# Side-chain swaps in a minibinder against PTS cellobiose transporter subunit IIA

The target was PTS cellobiose transporter subunit IIA from Anaerolineaceae.

Target sequence: MGASWQTISTNKHSILMKEGRGKMSDNLEVIAMEIIVHAGNAKAEAYEALKYAKKNDYSKVDELLSKAEDENVAAHKIHLQLLGLTEEFKSINEQLLVTHAMDTMMTTMSEINLIRELIDLYKEKAR

Starting binder sequence: SEEERAIAFAKLLIARTGGDLDRAERIVRLAIESAKANGSSDRTISVLERMLDFVLEQKRAQQ

The two are predicted to dock like this:
Amino acid sequence: MGASWQTISTNKHSILMKEGRGKMSDNLEVIAMEIIVHAGNAKAEAYEALKYAKKNDYSKVDELLSKAEDENVAAHKIHLQLLGLTEEFKSINEQLLVTHAMDTMMTTMSEINLIRELIDLYKEKAR
Amino acid sequence: SEEERAIAFAKLLIARTGGDLDRAERIVRLAIESAKANGSSDRTISVLERMLDFVLEQKRAQQ
């Protein structure tokens, strides 16, 4: 009785939880993915700018840093969408996903700030 | 390296879905639609489309 009931009940409950989680999880996965993609692009643009600065070639540095800034802004705007969804975070997996996306965005912002300082150093030495 | 980032992001998504490639495809397609509707950069859309390509490639390999 108990083993059979628990097995059947557990399977049904898991299916229903997966389907319900699927709808909210899909939207949350999309939001988190967009944040992570934007952060990755911002980092890539900033490192490319640093690569040019290392070659004493500043012809593309401002454009690349501007593109990095635009990607950071886009990530931040998407992060604000999460604020409108906070009451819908039901599971620890959803909370971990959001935390990971925010950590990625924040570490990218910090890394880009350091890259800007490095580029300024290269500009000073190129005088 | 855009290709490498897209593959890494796609693998992470596939892992989060527990290997459910149909769900992974649906999520990436939704992200592409969202990014286009929001006027996201060509680079952002390109990374998402590369992610979709990888997911579809995995689906074909699974068959």

All structures and binding effects were computed with a model rather than measured.

## Contacts across the three binder helices

The p.Phe9Leu + p.Arg16Phe variant was predicted to be strongly detrimental relative to the starting design, which remained the parent. In binder helix 1, Phe9 had rested against target Ile36 and Val37, whereas leucine reached only Ile36. Binder Arg16 had touched target Leu97 and formed a salt bridge with Glu29; phenylalanine kept only Leu97. Reduced coverage at either site could have contributed.

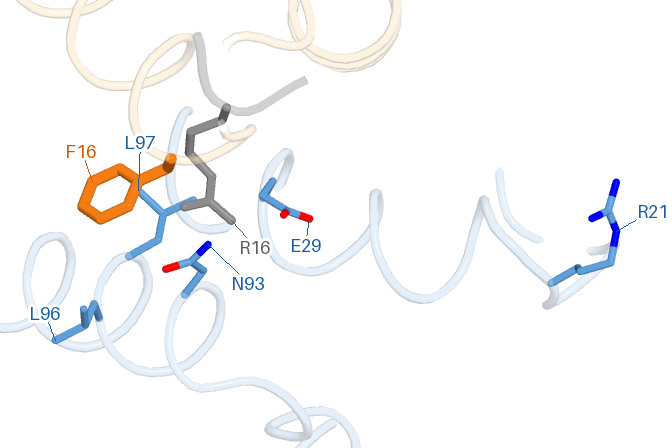
The p.Arg16Phe swap near target Glu29, Asn93, Leu96 and Leu97, with the old side chain gray, the new one orange and target residues blue. Throughout, dashed lines are the polar contacts of just the one model drawn; some don't hold up in repeat predictions, and the text doesn't count them.

The binder was altered by p.Arg26Glu + p.Arg43Lys, and its modelled grip loosened greatly. In the parent, Arg26 in helix 2 paired with target Asp26, and Arg43 in helix 3 with target Glu45. The variant could not be placed reliably on the target. Repulsion between the new glutamate and target Asp26 was a plausible cause, although the shorter lysine may also have mattered.

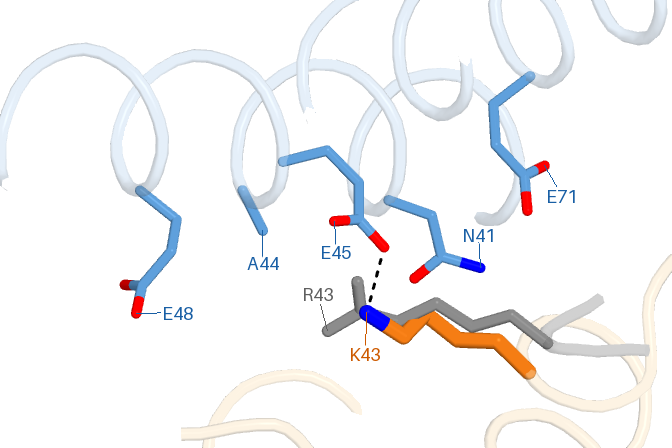
The p.Arg43Lys swap near target Asn41, Glu45 and Glu48.

Per the model, p.Leu48Ala probably impaired recognition of the target severely. Leu48, in binder helix 3, had lain against target Met33, and no dependable binding arrangement emerged with alanine. Because this swap stood alone, it suggested that the site needed more nonpolar bulk than a methyl group supplied.

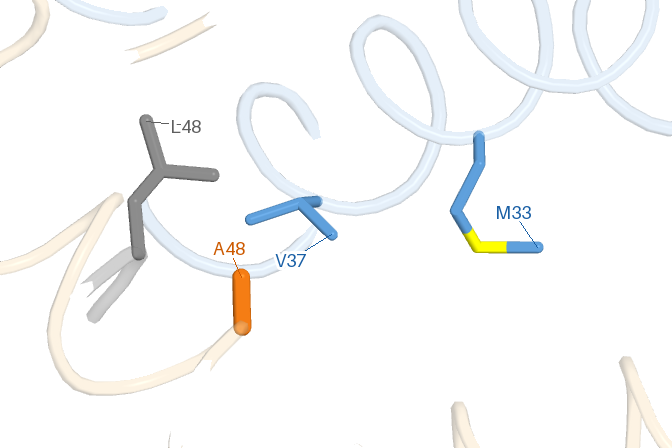
The p.Leu48Ala swap beside target Met33 and Val37.

The predicted interaction of the p.Asp20Arg + p.Arg26Gln + p.Val28Ile variant lost much of the parent's strength. Binder Asp20, in a loop, had made no stable target contact, while Arg26 had paired with target Asp26 and Val28 had touched target Met33. The variant's placement was uncertain. Removing the positive charge at binder position 26 may have hurt, but that swap was not isolated.

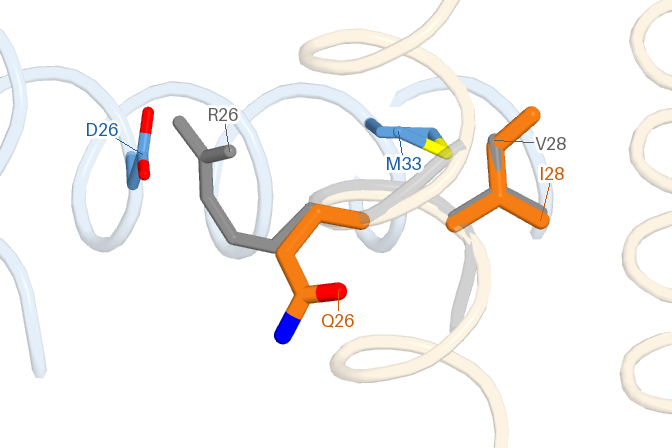
The p.Arg26Gln + p.Val28Ile swaps, overlaid on the parent's pose, near target Asp26 and Met33.

For p.Arg23Lys + p.Leu30Met + p.Ser41Ile, the computed verdict was highly unfavorable. In the parent, Arg23 formed a salt bridge with target Asp26, Leu30 met target Val30, and the loop residue Ser41 hydrogen-bonded to target Glu71. Isoleucine lacked the hydroxyl for that bond, but without a trustworthy model of the complex this was only one possible explanation.

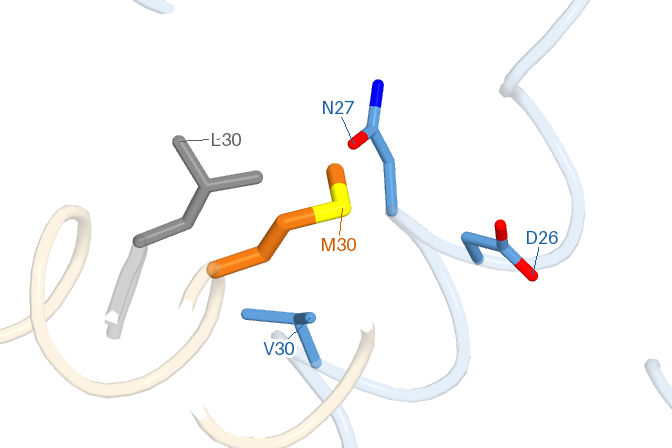
The p.Leu30Met swap near target Asp26, Asn27 and Val30.

With p.Arg23Trp + p.Val28Tyr, the binder's predicted hold became far weaker. Both swaps put large rings in helix 2, replacing the arginine paired with target Asp26 and the small valine beside target Met33. No clear bound position was found; lost charge pairing and crowding were both possible causes.

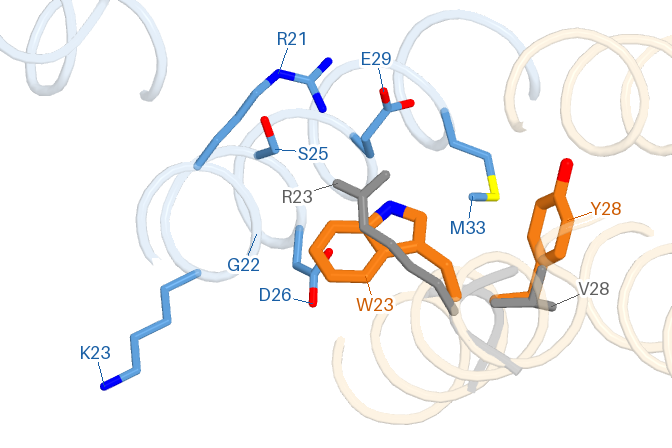
The p.Arg23Trp + p.Val28Tyr swaps, overlaid on the parent's pose, near target Ser25, Asp26, Glu29 and Met33.

## The surface around target Val30, Met33 and Val37

According to the model, p.Leu30Met + p.Leu48Phe probably enhanced recognition, and this variant became the parent. Binder Met30 kept the contact with target Val30 and added Asp26. Where binder Leu48 had reached only target Met33, Phe48 spanned Met33, Glu34 and Val37. The broad ring plausibly covered this stretch of target helix more fully, although the two swaps shared the credit.

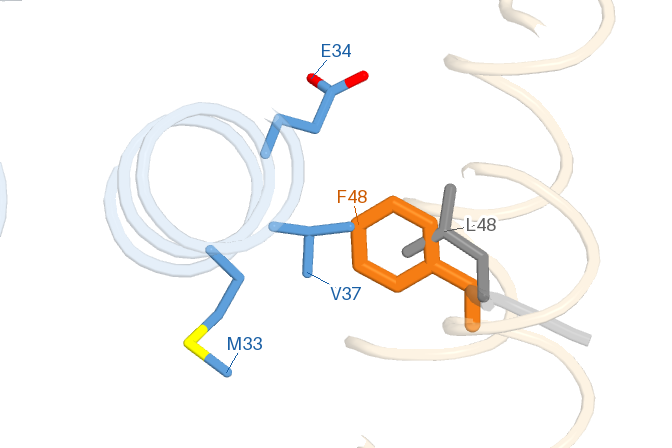
The p.Leu48Phe swap beside target Met33, Glu34 and Val37.

The modelled interaction of p.Arg16Met + p.Arg26Tyr + p.Val47Ala fell far below that of the new parent. Binder Arg16 had engaged target Glu29, Asn93 and Leu97, Arg26 had paired with target Asp26, and Val47 had leaned on target Val37. The variant had no reliable docking geometry. It removed two positive charges facing acidic residues and trimmed a nonpolar side chain, any of which might have been costly.

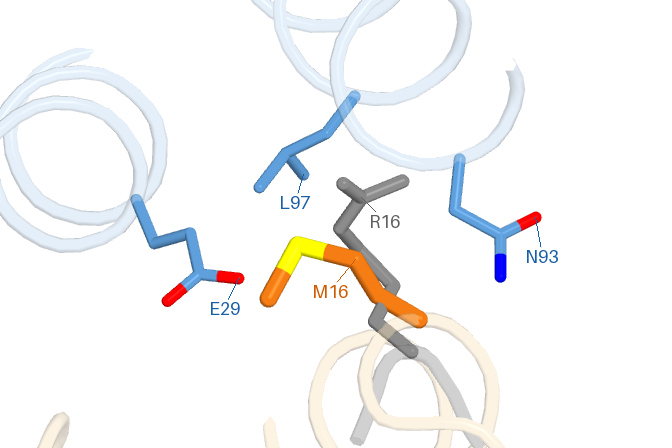
The p.Arg16Met swap near target Glu29, Asn93 and Leu97.

The p.Leu13Val + p.Ser34Ile variant was computed to be very detrimental. Binder Leu13 had contacted target Met33, and binder Ser34 had hydrogen-bonded to target Glu34. The new contacts could not be established. Valine offered less reach and isoleucine no hydroxyl, and both are beta-branched, a shape that may have fitted these helical sites poorly.

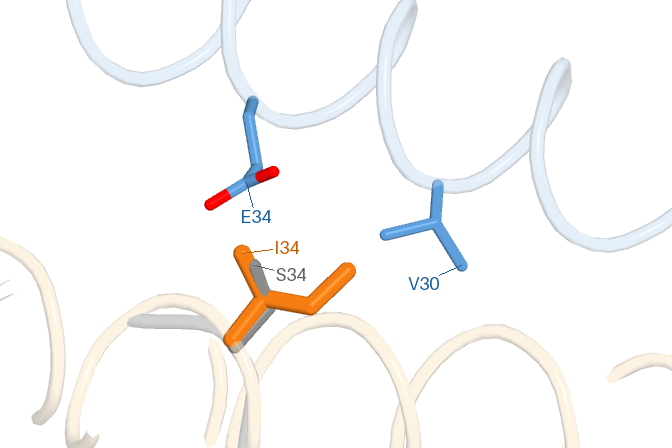
The p.Ser34Ile swap, overlaid on the parent's pose, near target Val30 and Glu34.

## The target helix from Met33 to Asn41

The binder was altered by p.Phe9Tyr + p.Ala15Glu + p.Val47Asn, and its predicted grip stayed about as it was, so the parent was retained. Binder Tyr9 kept the contacts with target Ile36 and Val37, Glu15 grazed target Asn93, and Asn47 added a hydrogen bond to target Asn41 while staying against Val37. Elsewhere, binder Leu12 gained packing and Arg16 lost its salt bridge. The neutral result could have concealed opposing effects.

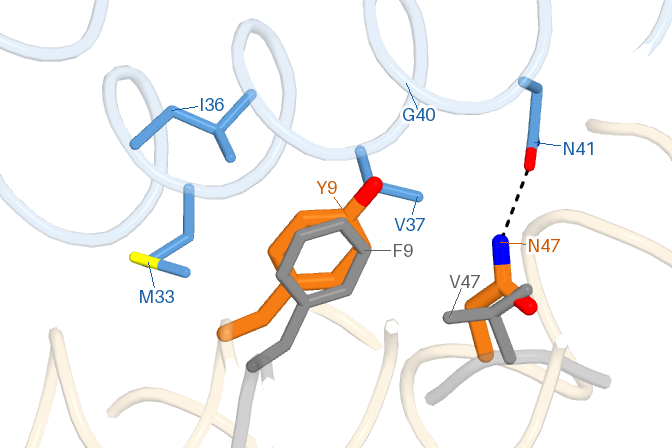
The p.Phe9Tyr + p.Val47Asn swaps near target Ile36, Val37 and Asn41.

Per the model, p.Val47Asn alone probably impaired recognition. Binder Asn47 again touched target Val37 and bonded to Asn41, but hydrogen bonds from binder Arg16 to target Asn93 and from binder Thr44 to target Glu71 disappeared. The added bond apparently did not repay those losses or the cost of placing a polar amide against a nonpolar valine.

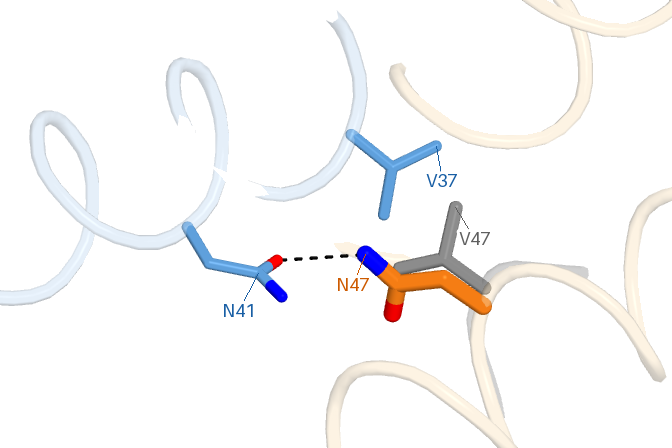
The p.Val47Asn swap beside target Val37 and Asn41.

The computed interaction of the p.Phe48Gln variant weakened sharply against the parent. The ring had covered target Met33, Glu34 and Val37, and glutamine yielded no convincing complex. Together with the alanine result, this suggested that binder position 48 needed both size and hydrophobicity.

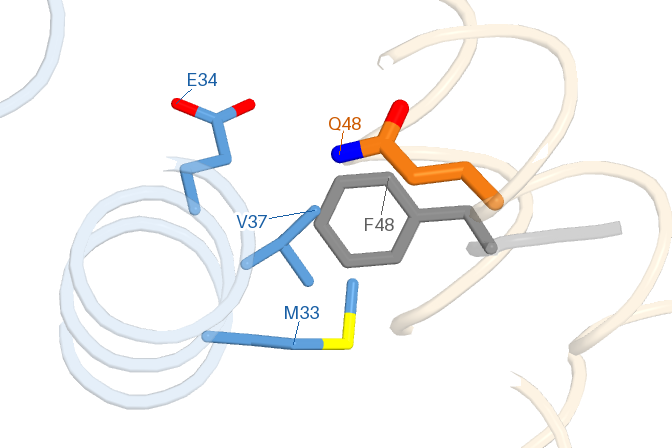
The p.Phe48Gln swap beside target Met33, Glu34 and Val37.

For p.Ser34Glu, the predicted verdict was strongly detrimental. The binder's serine had hydrogen-bonded to target Glu34, whereas the replacement brought a second negative charge close to that carboxylate. Repulsion was a likely contributor, and the loss of a small hydrogen-bond donor was shared with the earlier variant carrying isoleucine here.

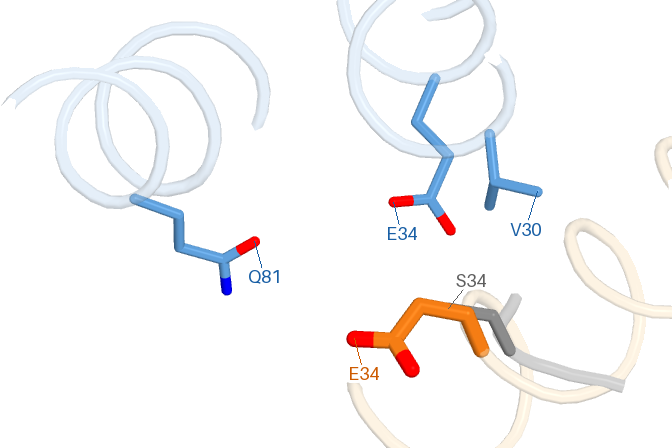
The binder's p.Ser34Glu swap near target Val30, Glu34 and Gln81.

With p.Phe9Tyr alone, the binder's modelled grip tightened, and the swap was carried into the parent. Tyrosine lay against target Ile36 and Val37 just as phenylalanine had, so the contacts did not explain the gain. The result was consistent with p.Val47Asn having masked a benefit in the earlier combination.

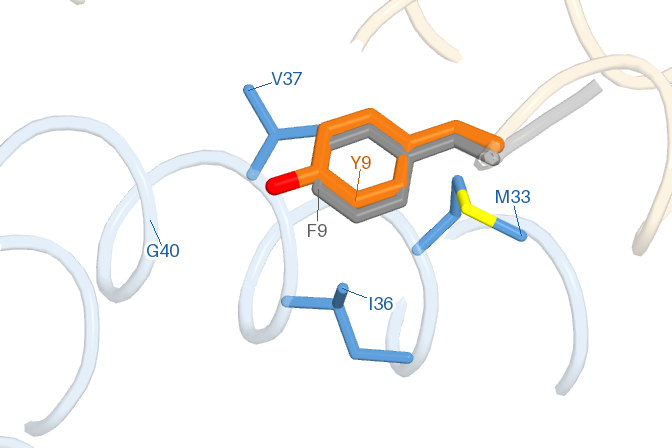
The p.Phe9Tyr swap near target Met33, Ile36, Val37 and Gly40.

## The acidic flanks around target Asp26 and Glu45

The model indicated that p.Arg23Lys + p.Ile27Val probably impaired recognition. Binder Lys23 preserved arginine's hydrogen bond to target Ser25 and salt bridge with Asp26. Binder Val27 still met target Asp26 and Glu29 and also touched Val30. These contacts offered no clear reason for the decline, though both helix 2 side chains had become shorter.

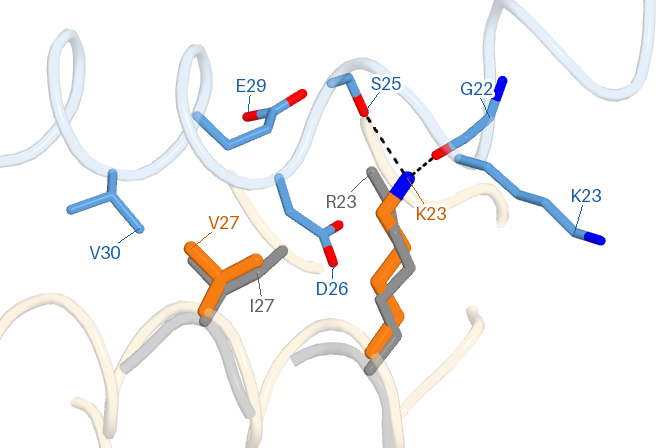
The p.Arg23Lys + p.Ile27Val swaps near target Ser25, Asp26, Glu29 and Val30.

The interaction made by p.Arg26Met + p.Arg43Leu was predicted to be much weaker than the parent's. Binder Met26 only brushed target Asp26, with which arginine had formed a salt bridge. Binder Leu43 stayed against target Asn41 and Glu45 but lost the bridges to Glu45 and Glu48. Nonpolar chains apparently could not replace charge pairing on one or both flanks, though other contacts also shifted.

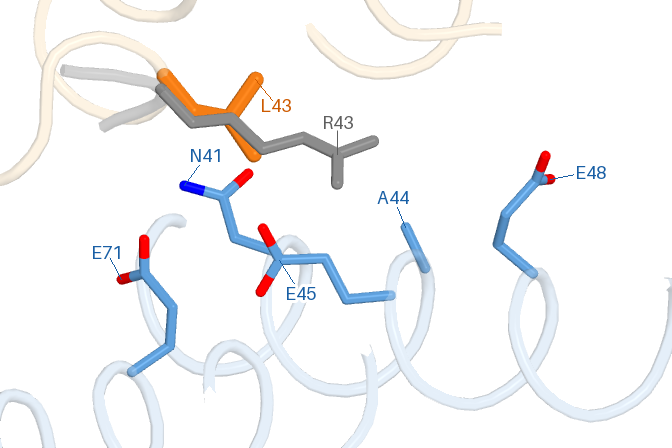
The p.Arg43Leu swap near target Asn41, Glu45 and Glu48.

The p.Ala15Glu + p.Met30Gln + p.Ser40Ala variant was computed to be beneficial, and all three swaps were kept. Binder Gln30 retained the contact with target Val30 and added a hydrogen bond to Asp26, which plausibly suited a site between nonpolar and acidic residues. Binder Glu15 made marginal contact with target Asn93, and Ala40, like the serine before it, skimmed target His38. Binder Leu12 gained packing with target Leu97 and His100, as did Leu13 with target Met33, while binder Arg16 and Arg23 lost some polar contacts. No single swap could be credited.

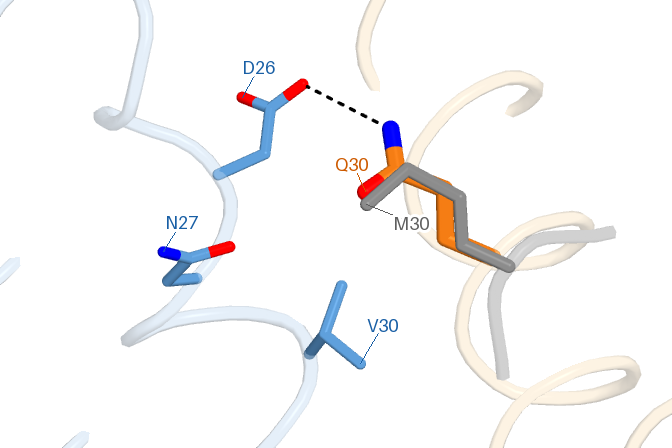
The p.Met30Gln swap near target Asp26, Asn27 and Val30.

## The complete interface

The best design carried p.Phe9Tyr + p.Ala15Glu + p.Leu30Gln + p.Ser40Ala + p.Leu48Phe relative to the start. It was predicted to bind far better than the starting design, and its interface was modelled with confidence.

Final binder sequence: SEEERAIAYAKLLIERTGGDLDRAERIVRQAIESAKANGASDRTISVFERMLDFVLEQKRAQQ

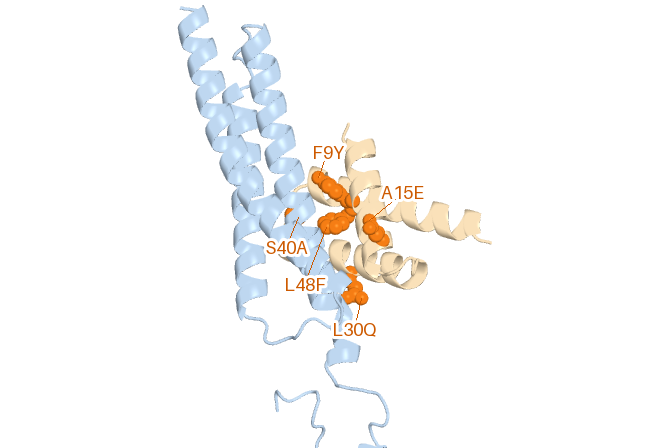
The final complex, with the target pale blue, the binder pale orange and side chains that differ from the start as orange spheres.

The predictions favored a nonpolar center over target Met33, Ile36 and Val37. On the binder, this meant an aromatic ring at position 9, preferably tyrosine, a large hydrophobic residue such as phenylalanine at 48, and valine over asparagine at 47. Binder Leu12, Leu13 and Ile27 extended the packing, and Arg16 reached target Asn93, Leu96 and Leu97.

Around that center, the favored design answered the target's acidic residues with positive charges and hydrogen-bond donors. Binder Arg23, Arg26 and Gln30 faced target Asp26, binder Arg43 faced target Glu45 and Glu48, binder Ser34 bonded to target Glu34, and binder Ser41 and Thr44 bonded to target Glu71. Support for the arginines and Gln30 came only from combined swaps, and Thr44 was never varied.

The predictions disfavored a small or polar residue at binder position 48, a negative charge at 34, and combinations that removed the interface arginines. Neither an extra hydrogen bond nor a chemically conservative swap was enough to ensure that predicted binding held.